# Fitting an antibody to a mixed surface on a PadR regulator

A surface that mixes nonpolar and charged groups poses a difficult chemical problem. A binder must cover the nonpolar side chains without stripping water from nearby charges that it cannot pair with. The site studied here, on a PadR family transcriptional regulator from Actinomycetota, was of this kind: mostly helical, bordered by strands and loops, with leucines and prolines lying among histidines, arginines and acids.

Target sequence: MVTPQMLKGVLPIVVLWSLADEDAYGYAILRKLRDAGFGGVGDASVYGTLQRHHDAGFVTSYLGDGGQGPARRYYTLTPSGRLALEHARHDWHALVRAVSAVVPAAEGQIA

Starting antibody Fv: VH: EVQLVQSGAEVKKPGESLRISCKGSGYTFDRYYDEWVRQMPGKGLEWMGDILLHNSRTNYSPSFQGHVTISADKSISTAYLQWSSLKASDTAMYYCARFPSTPSGDEHYWGQGTLVTVSS VL: DIVMTQTPLSLPVTPGEPASISCKSSQSLFQKMFNSDAITWYLQKPGQSPQLLIYWDSIRASGVPDRFSGSGSGTDFTLKISRVEAEDVGVYYCQNPLNNKRTFGQGTKLEIK

Residues are numbered sequentially along each chain, not by an antibody convention. Binder residues are labelled VH or VL, and unlabelled residues belong to the target. All structures and outcomes came from a prediction model's assessment of the interface, and none was confirmed by experiment. Each trial was built on the current lead, initially the starting Fv, and compared with it.

## Trial 1: VH 33, VH 50 and VL 102

Three edits came together: VH tyrosine 33 to glutamate, VH aspartate 50 to serine and VL arginine 102 to lysine. VH Tyr33, in CDR-H1, had rested against Leu77, Thr78 and Pro79. VH Asp50 had only grazed Pro79, while VL Arg102 lay against it.

The variant underperformed in silico and was dropped. It could not be placed reliably on the target, so its contacts were unknown. Replacing an aromatic ring with a charge beside leucine and proline was a plausible cost, though no edit was isolated.

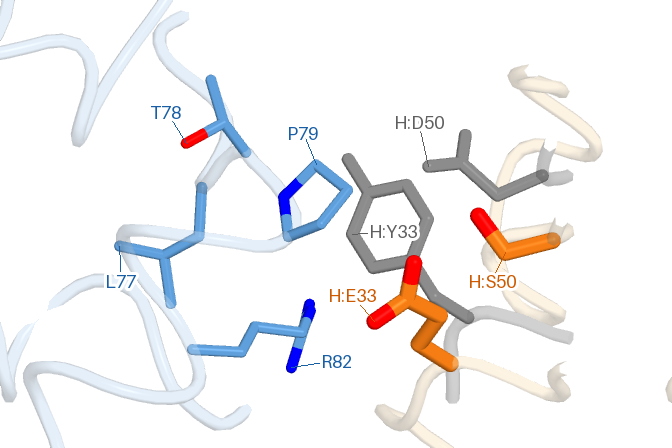
VH tyrosine 33 to glutamate and VH aspartate 50 to serine near Leu77, Thr78, Pro79 and Arg82, with old side chains gray, new ones orange and target residues blue. Dashes in these pictures mark polar contacts in a single prediction; the description keeps to bonds found in a majority of the models.

## Trial 2: VH 104

The edit was VH serine 104 to valine, in CDR-H3, where the serine had just reached Arg89.

The score was essentially unchanged, and the serine stayed. Valine brushed Glu86 and Arg89 without settling against either, which suggested that it had little surface to bury.

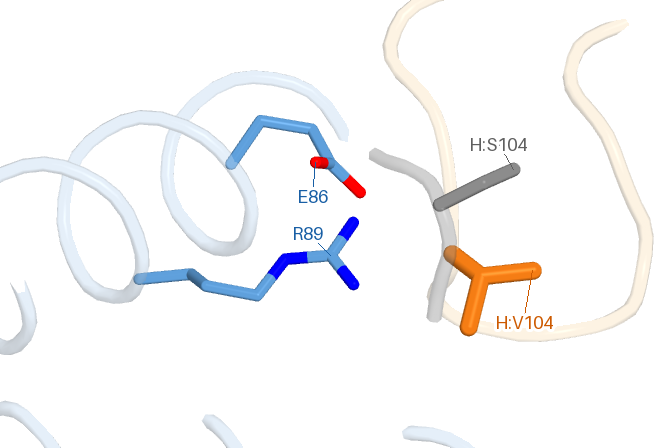
VH serine 104 to valine, with Glu86 and Arg89.

## Trial 3: VH 101

Also in CDR-H3, VH serine 101 was changed to aspartate. The serine had been in marginal contact with Ala20 and Arg82.

This design was predicted to bind more weakly and was set aside. No dependable binding geometry emerged. Although an acid might have paired with Arg82, the loop of Asp21, Glu22 and Asp23 lay nearby and may have repelled it.

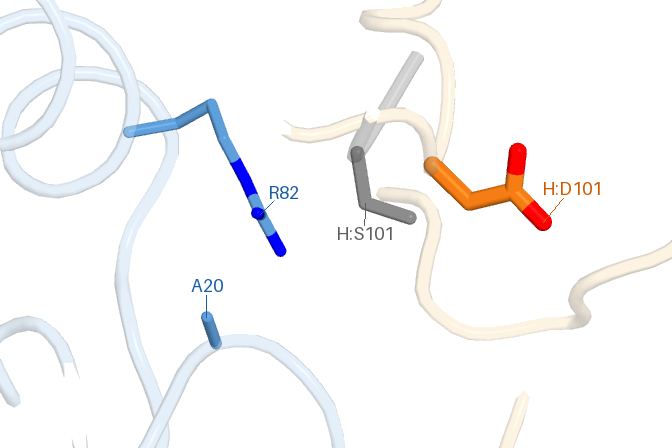
VH serine 101 to aspartate, with Ala20 and Arg82.

## Trial 4: VL 36

VL serine 36 to tyrosine altered a CDR-L1 residue that had sat against His87 and hydrogen-bonded to it.

Tyrosine proved inferior by the score and was not kept. The model was unsure how this variant docked. One possible reason was that a tyrosine holds its hydroxyl much farther from the backbone and could not reproduce the serine's close fit.

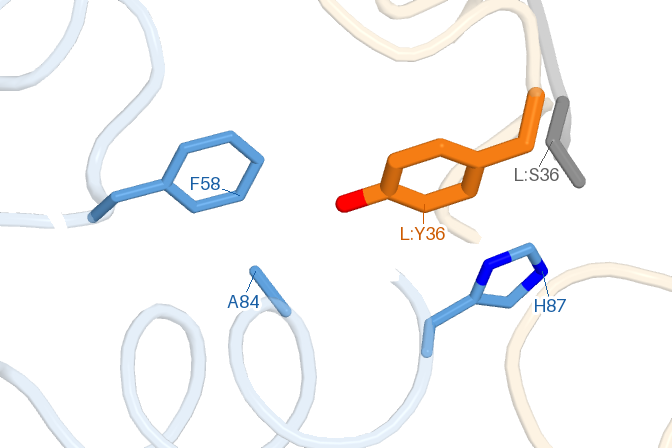
VL serine 36 to tyrosine, with Phe58, Ala84 and His87.

## Trial 5: VL 36, VL 56 and VL 59

This trial combined VL serine 36 to aspartate, VL tryptophan 56 to glycine and VL isoleucine 59 to valine. VL Ser36 had bonded to His87. In CDR-L2, VL Trp56 had covered Phe58, Leu83, Ala84 and His87 and hydrogen-bonded to the Leu83 backbone, while VL Ile59 met His87 and His90.

The combination was expected to be a far weaker binder and was discarded. Its position on the target was unresolved. Removing the indole from a broad, mostly nonpolar patch was the likeliest cause, but the other edits could have contributed.

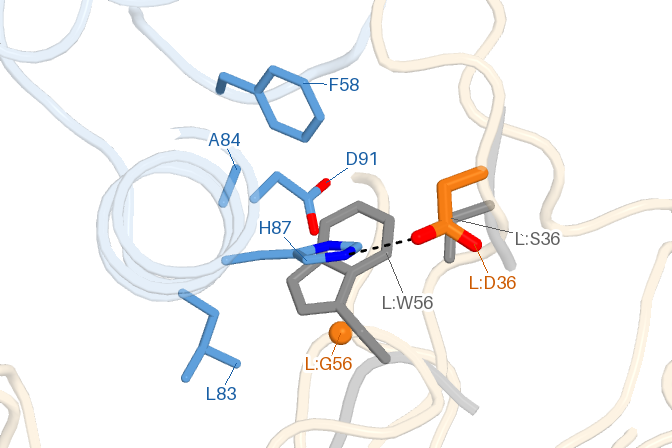
VL tryptophan 56 to glycine and VL serine 36 to aspartate, with Phe58, Leu83, Ala84, His87 and Asp91.

## Trial 6: VL 98

In CDR-L3, VL leucine 98 to lysine replaced a side chain that had leaned on Phe58.

The prediction was for weaker binding, so leucine remained. No trustworthy complex was obtained. Leucine's branched hydrocarbon probably suited the phenyl ring better than a flexible chain whose charged tip needs water.

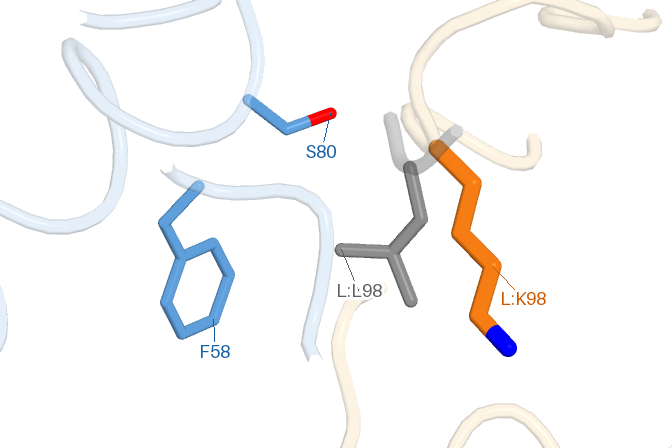
VL leucine 98 to lysine, with Phe58 and Ser80.

## Trial 7: VL 36

The edit was VL serine 36 to histidine, at the residue that had hydrogen-bonded to His87.

Histidine underperformed the current lead in silico and was rejected. The docking was too uncertain to interpret. An imidazole can form hydrogen bonds, but like tyrosine it may have been a poor geometric substitute for a small hydroxyl.

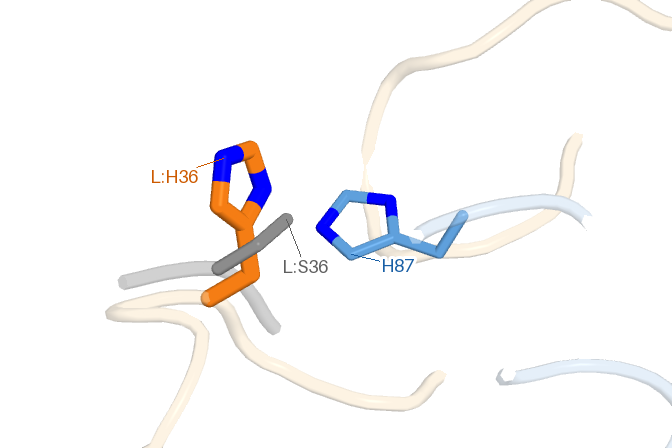
VL serine 36 to histidine, with His87.

## Trial 8: VH 31, VH 99 and VH 101

The edits were VH arginine 31 to glutamate, VH phenylalanine 99 to glycine and VH serine 101 to arginine. VH Arg31 had lain against Asp21 and Glu22, hydrogen-bonding to the Asp21 backbone. VH Phe99 had contacted Leu83, and VH Ser101 had skimmed Ala20 and Arg82.

Predicted binding hardly moved, and the current lead stood. VH Glu31 and VH Gly99 held no lasting contacts, and VH Tyr33 lost Thr78. VH Arg101, however, formed a salt bridge with Asp23, lay against Glu22 and hydrogen-bonded to the Asp21 backbone, while its own backbone bonded to Arg82. The new arginine seemed to take over the acidic loop from the old one, perhaps offsetting the losses.

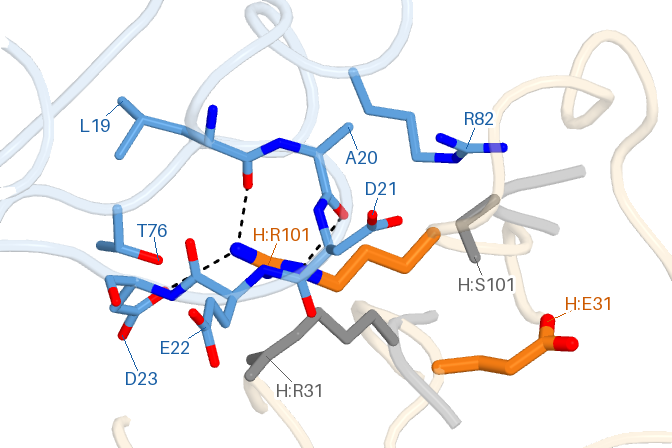
VH serine 101 to arginine and VH arginine 31 to glutamate, with Asp21, Glu22, Asp23 and Arg82 among the target residues drawn.

## Trial 9: VH 106

VH aspartate 106 to isoleucine changed a CDR-H3 residue that had lightly touched Glu86.

The variant was predicted to bind more tightly and became the current lead. Isoleucine settled against Leu83 and Glu86, although VL Ser36 drew back from His87. The edit probably helped twice, by removing a negative charge beside a glutamate and by supplying hydrocarbon to cover the helix.

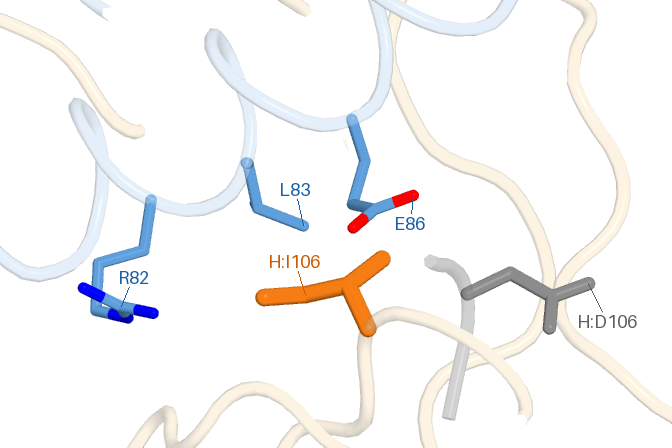
VH aspartate 106 to isoleucine, with Arg82, Leu83 and Glu86.

## Trial 10: VH 101, VL 36 and VL 59

VH serine 101 to glycine came with VL serine 36 to arginine and VL isoleucine 59 to threonine. In the current lead, the serines had only grazed Arg82 and His87, respectively, and VL Ile59 had rested on His90.

The set was inferior by the score and was not adopted. VL Arg36 lay against His87, hydrogen-bonded to it and formed a salt bridge with Asp91. VH Gly101 still grazed Arg82, while VL Thr59 left His90 and merely brushed His87. Elsewhere, VH Leu52 gained Thr76 and VL Met33 lost Arg52. Lost packing or a more flexible CDR-H3 may have outweighed the new bonds, but the edits could not be separated.

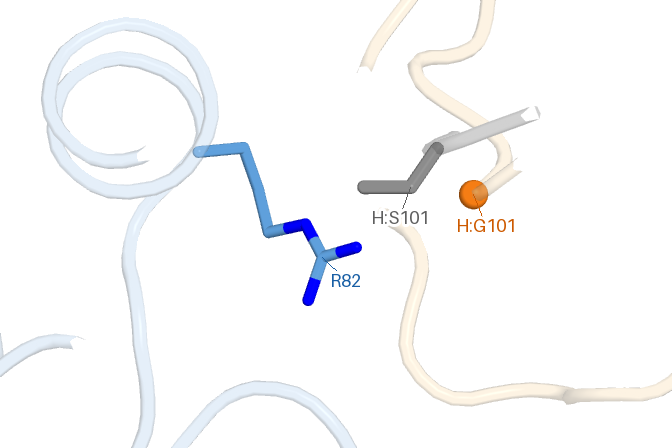
VH serine 101 to glycine, with Arg82.

## Trial 11: VL 102

VL arginine 102 to tyrosine was tried alone, at a CDR-L3 position that had contacted Pro79.

The two designs performed about equally in silico, so arginine stayed. Tyrosine met the same proline, suggesting that surface contact mattered more there than positive charge.

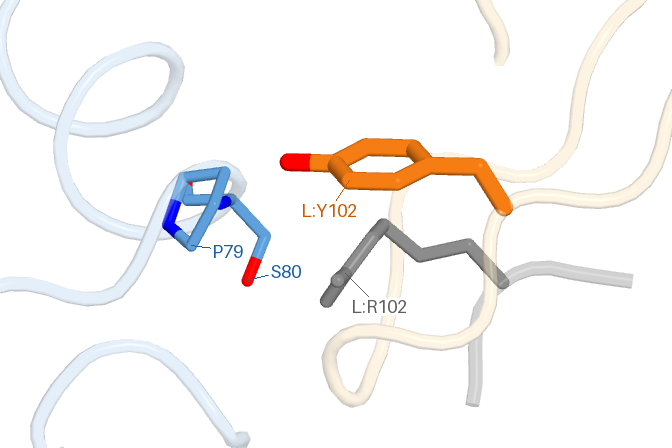
VL arginine 102 to tyrosine, with Pro79 and Ser80.

## Trial 12: VH 57

VH arginine 57 to glutamate reversed a charge in CDR-H2, where the arginine had just reached Thr60.

This design was superior by the score and became the current lead. Glutamate only skimmed Ser61 and Tyr62, but VH Leu52 gained contact with Tyr62 and VH Ile106 with Leu85. The glutamate's own contacts did not explain the result; a small resettling of the interface may have been responsible.

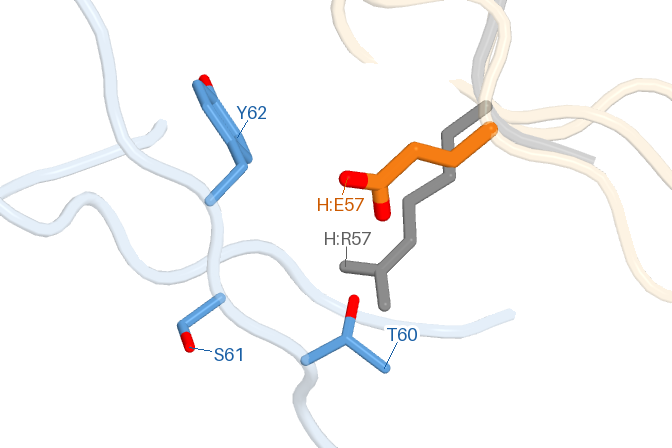
VH arginine 57 to glutamate, with Thr60, Ser61 and Tyr62.

## Trial 13: VH 99, VL 31 and VL 102

The edits were VH phenylalanine 99 to isoleucine, VL glutamine 31 to aspartate and VL arginine 102 to tyrosine. VH Phe99 had by then covered Pro79, Arg82 and Leu83. VL Gln31 had brushed Ala56 and Phe58, and VL Arg102 had rested on Pro79.

The variant was expected to be a stronger binder, and all three edits passed into the current lead. VH Ile99 kept the same partners, VL Asp31 lay against Phe58, and VL Tyr102 spanned Pro79 and Ser80. In CDR-L1, VL Met33 gained Phe58, and VL Phe34 gained Pro12 and Leu16 while losing Ala84. VL Trp56 lost its hydrogen bond to the Leu83 backbone. Closer nonpolar packing by CDR-L1 was a plausible explanation, though no single edit could be credited, and the tyrosine alone had earlier been neutral.

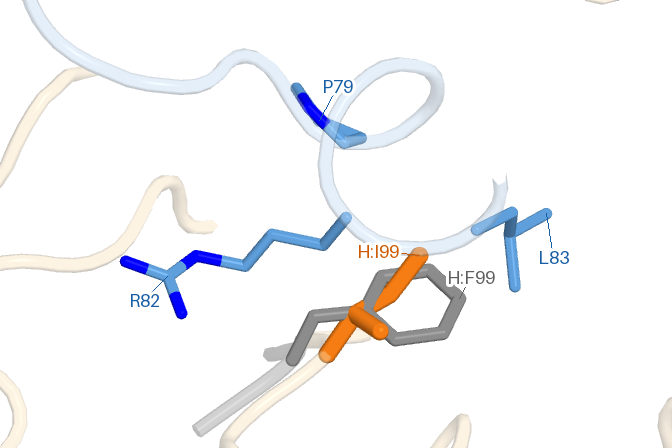
VH phenylalanine 99 to isoleucine, with Pro79, Arg82 and Leu83.

## Trial 14: VL 55

VL tyrosine 55 to tryptophan enlarged a framework residue that had lain against Leu83 and Glu86.

Binding was predicted to be much weaker, and tyrosine was retained. Tryptophan kept both partners and added His87, and new hydrogen bonds appeared from VH Ser101 to Glu86, the VH Thr102 backbone to Arg89 and VL Trp56 to His87. However, VH Tyr33 lost Leu77 and a hydrogen bond it had acquired with Thr60, and VH Glu35 lost Pro79. The larger ring may have tilted the Fv, trading important contacts for less useful ones.

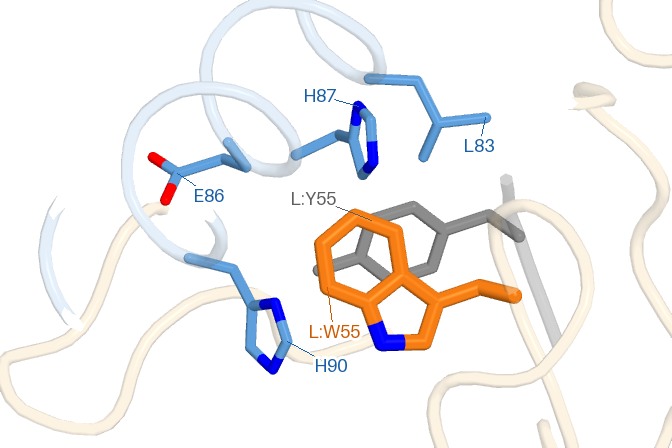
VL tyrosine 55 to tryptophan, with Leu83, Glu86, His87 and His90.

## Trial 15: VH 33, VL 98 and VL 102

This trial joined VH tyrosine 33 to tryptophan, VL leucine 98 to lysine and VL tyrosine 102 to phenylalanine. VH Tyr33 had bonded to Thr60 and covered Leu77, Thr78 and Pro79. VL Leu98 had contacted Phe58, and VL Tyr102 had met Pro79 and Ser80.

The design underperformed in silico by a wide margin and was dropped. VH Trp33 kept Thr78 and Pro79 and bonded to the Leu77 backbone instead of Thr60. VL Lys98 found no stable partner, and VL Phe102 kept only Pro79. VL Asn100 gained hydrogen bonds to Thr78 and the Gly57 backbone, but VL Met33 lost Phe58, VL Phe34 lost Pro12, and the VL Pro97 backbone lost its bond to Ser80. The lysine, already unfavorable alone, probably explained part of the decline.

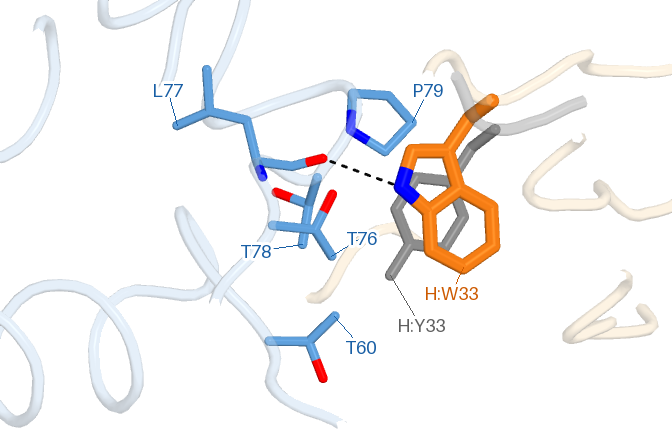
VH tyrosine 33 to tryptophan, with Thr60, Thr76, Leu77, Thr78 and Pro79.

## Trial 16: VH 33, VH 106 and VL 102

VH tyrosine 33 to tryptophan was combined with VH isoleucine 106 to leucine and VL tyrosine 102 to alanine. The tyrosines had the contacts described in the previous trial. VH Ile106 had rested on Arg82, Leu85 and Glu86, with a backbone hydrogen bond to Glu86.

A weaker binder was expected from this combination, and it was not kept. VH Trp33 again traded Thr60 for the Leu77 backbone. VH Leu106 met Leu83 and Glu86 without the backbone bond, VL Ala102 lost steady contact, and VL Pro97 again released Ser80. Each edit gave something up, so the cost may have been shared.

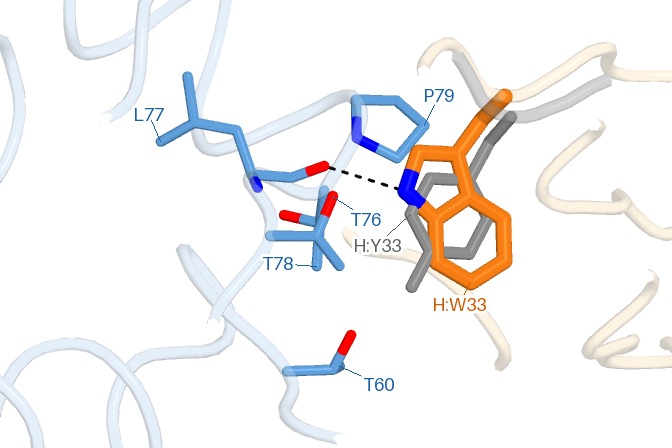
VH tyrosine 33 to tryptophan, shown with Thr60, Thr76 and the stretch from Leu77 to Pro79.

## Trial 17: VH 106

VH isoleucine 106 to tyrosine replaced the residue lying on Arg82, Leu85 and Glu86.

By the score, tyrosine was inferior, so isoleucine remained. The tyrosine preserved those contacts and the backbone bond to Glu86, reached Trp17 and hydrogen-bonded to the Ala20 backbone. The VH Arg31 backbone gained a bond to Arg82, while VH Ser101 lost one. The contacts offered no clear explanation, though the bulkier ring may have disturbed CDR-H3.

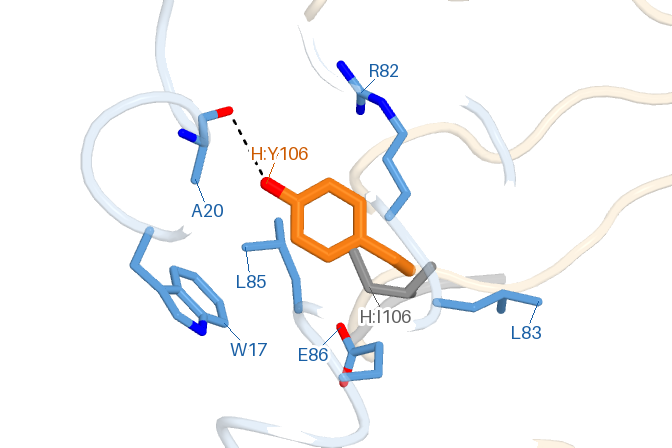
VH isoleucine 106 to tyrosine, with Trp17, Ala20, Arg82, Leu83, Leu85 and Glu86.

## The final design and what the target wanted

The best design came from trial 13 and carried VH Glu57, VH Ile99, VH Ile106, VL Asp31 and VL Tyr102. It far outperformed the starting Fv in silico, although its predicted interface was only moderately confident.

Final sequence: VH: EVQLVQSGAEVKKPGESLRISCKGSGYTFDRYYDEWVRQMPGKGLEWMGDILLHNSETNYSPSFQGHVTISADKSISTAYLQWSSLKASDTAMYYCARIPSTPSGIEHYWGQGTLVTVSS VL: DIVMTQTPLSLPVTPGEPASISCKSSQSLFDKMFNSDAITWYLQKPGQSPQLLIYWDSIRASGVPDRFSGSGSGTDFTLKISRVEAEDVGVYYCQNPLNNKYTFGQGTKLEIK

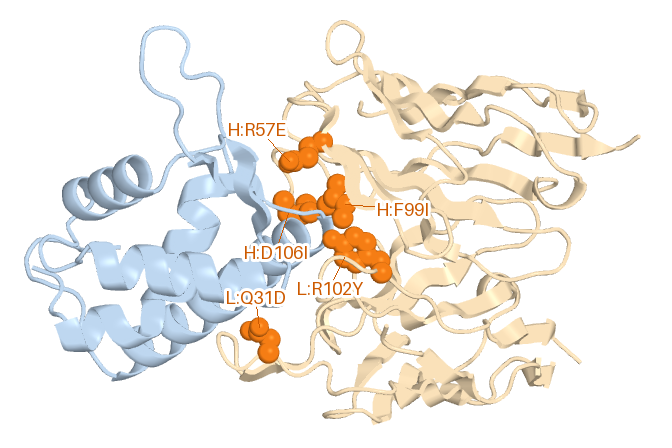
The final complex, with the target pale blue, the binder pale orange and side chains that differ from the start as orange spheres.

The predictions favored well-fitted nonpolar coverage of two neighboring regions. Around Phe58 and His87, this came from VL Met33, VL Phe34, VL Trp56, VL Ile59 and VL Leu98. From Leu77 to Glu86, it came from tyrosines at VH 33, VL 55 and VL 102 and isoleucines at VH 99 and VH 106, with the VH Tyr33 hydroxyl well placed for Thr60. The clearest single-edit preferences were a compact, branched hydrocarbon at VH 106, leucine over lysine at VL 98, tyrosine over tryptophan at VL 55, a small serine at VL 36 and, for less evident reasons, glutamate over arginine at VH 57.

The predictions disfavored acids at VH 101 and VH 106, near the target's own carboxylates, and bulkier rings at VL 36, VL 55 and VH 106. Replacing VH Tyr33 or VL Trp56 also fared poorly, though only in combination with other edits. Extra hydrogen bonds and salt bridges did not reliably help, and the favored designs extended the packing while keeping its core in place.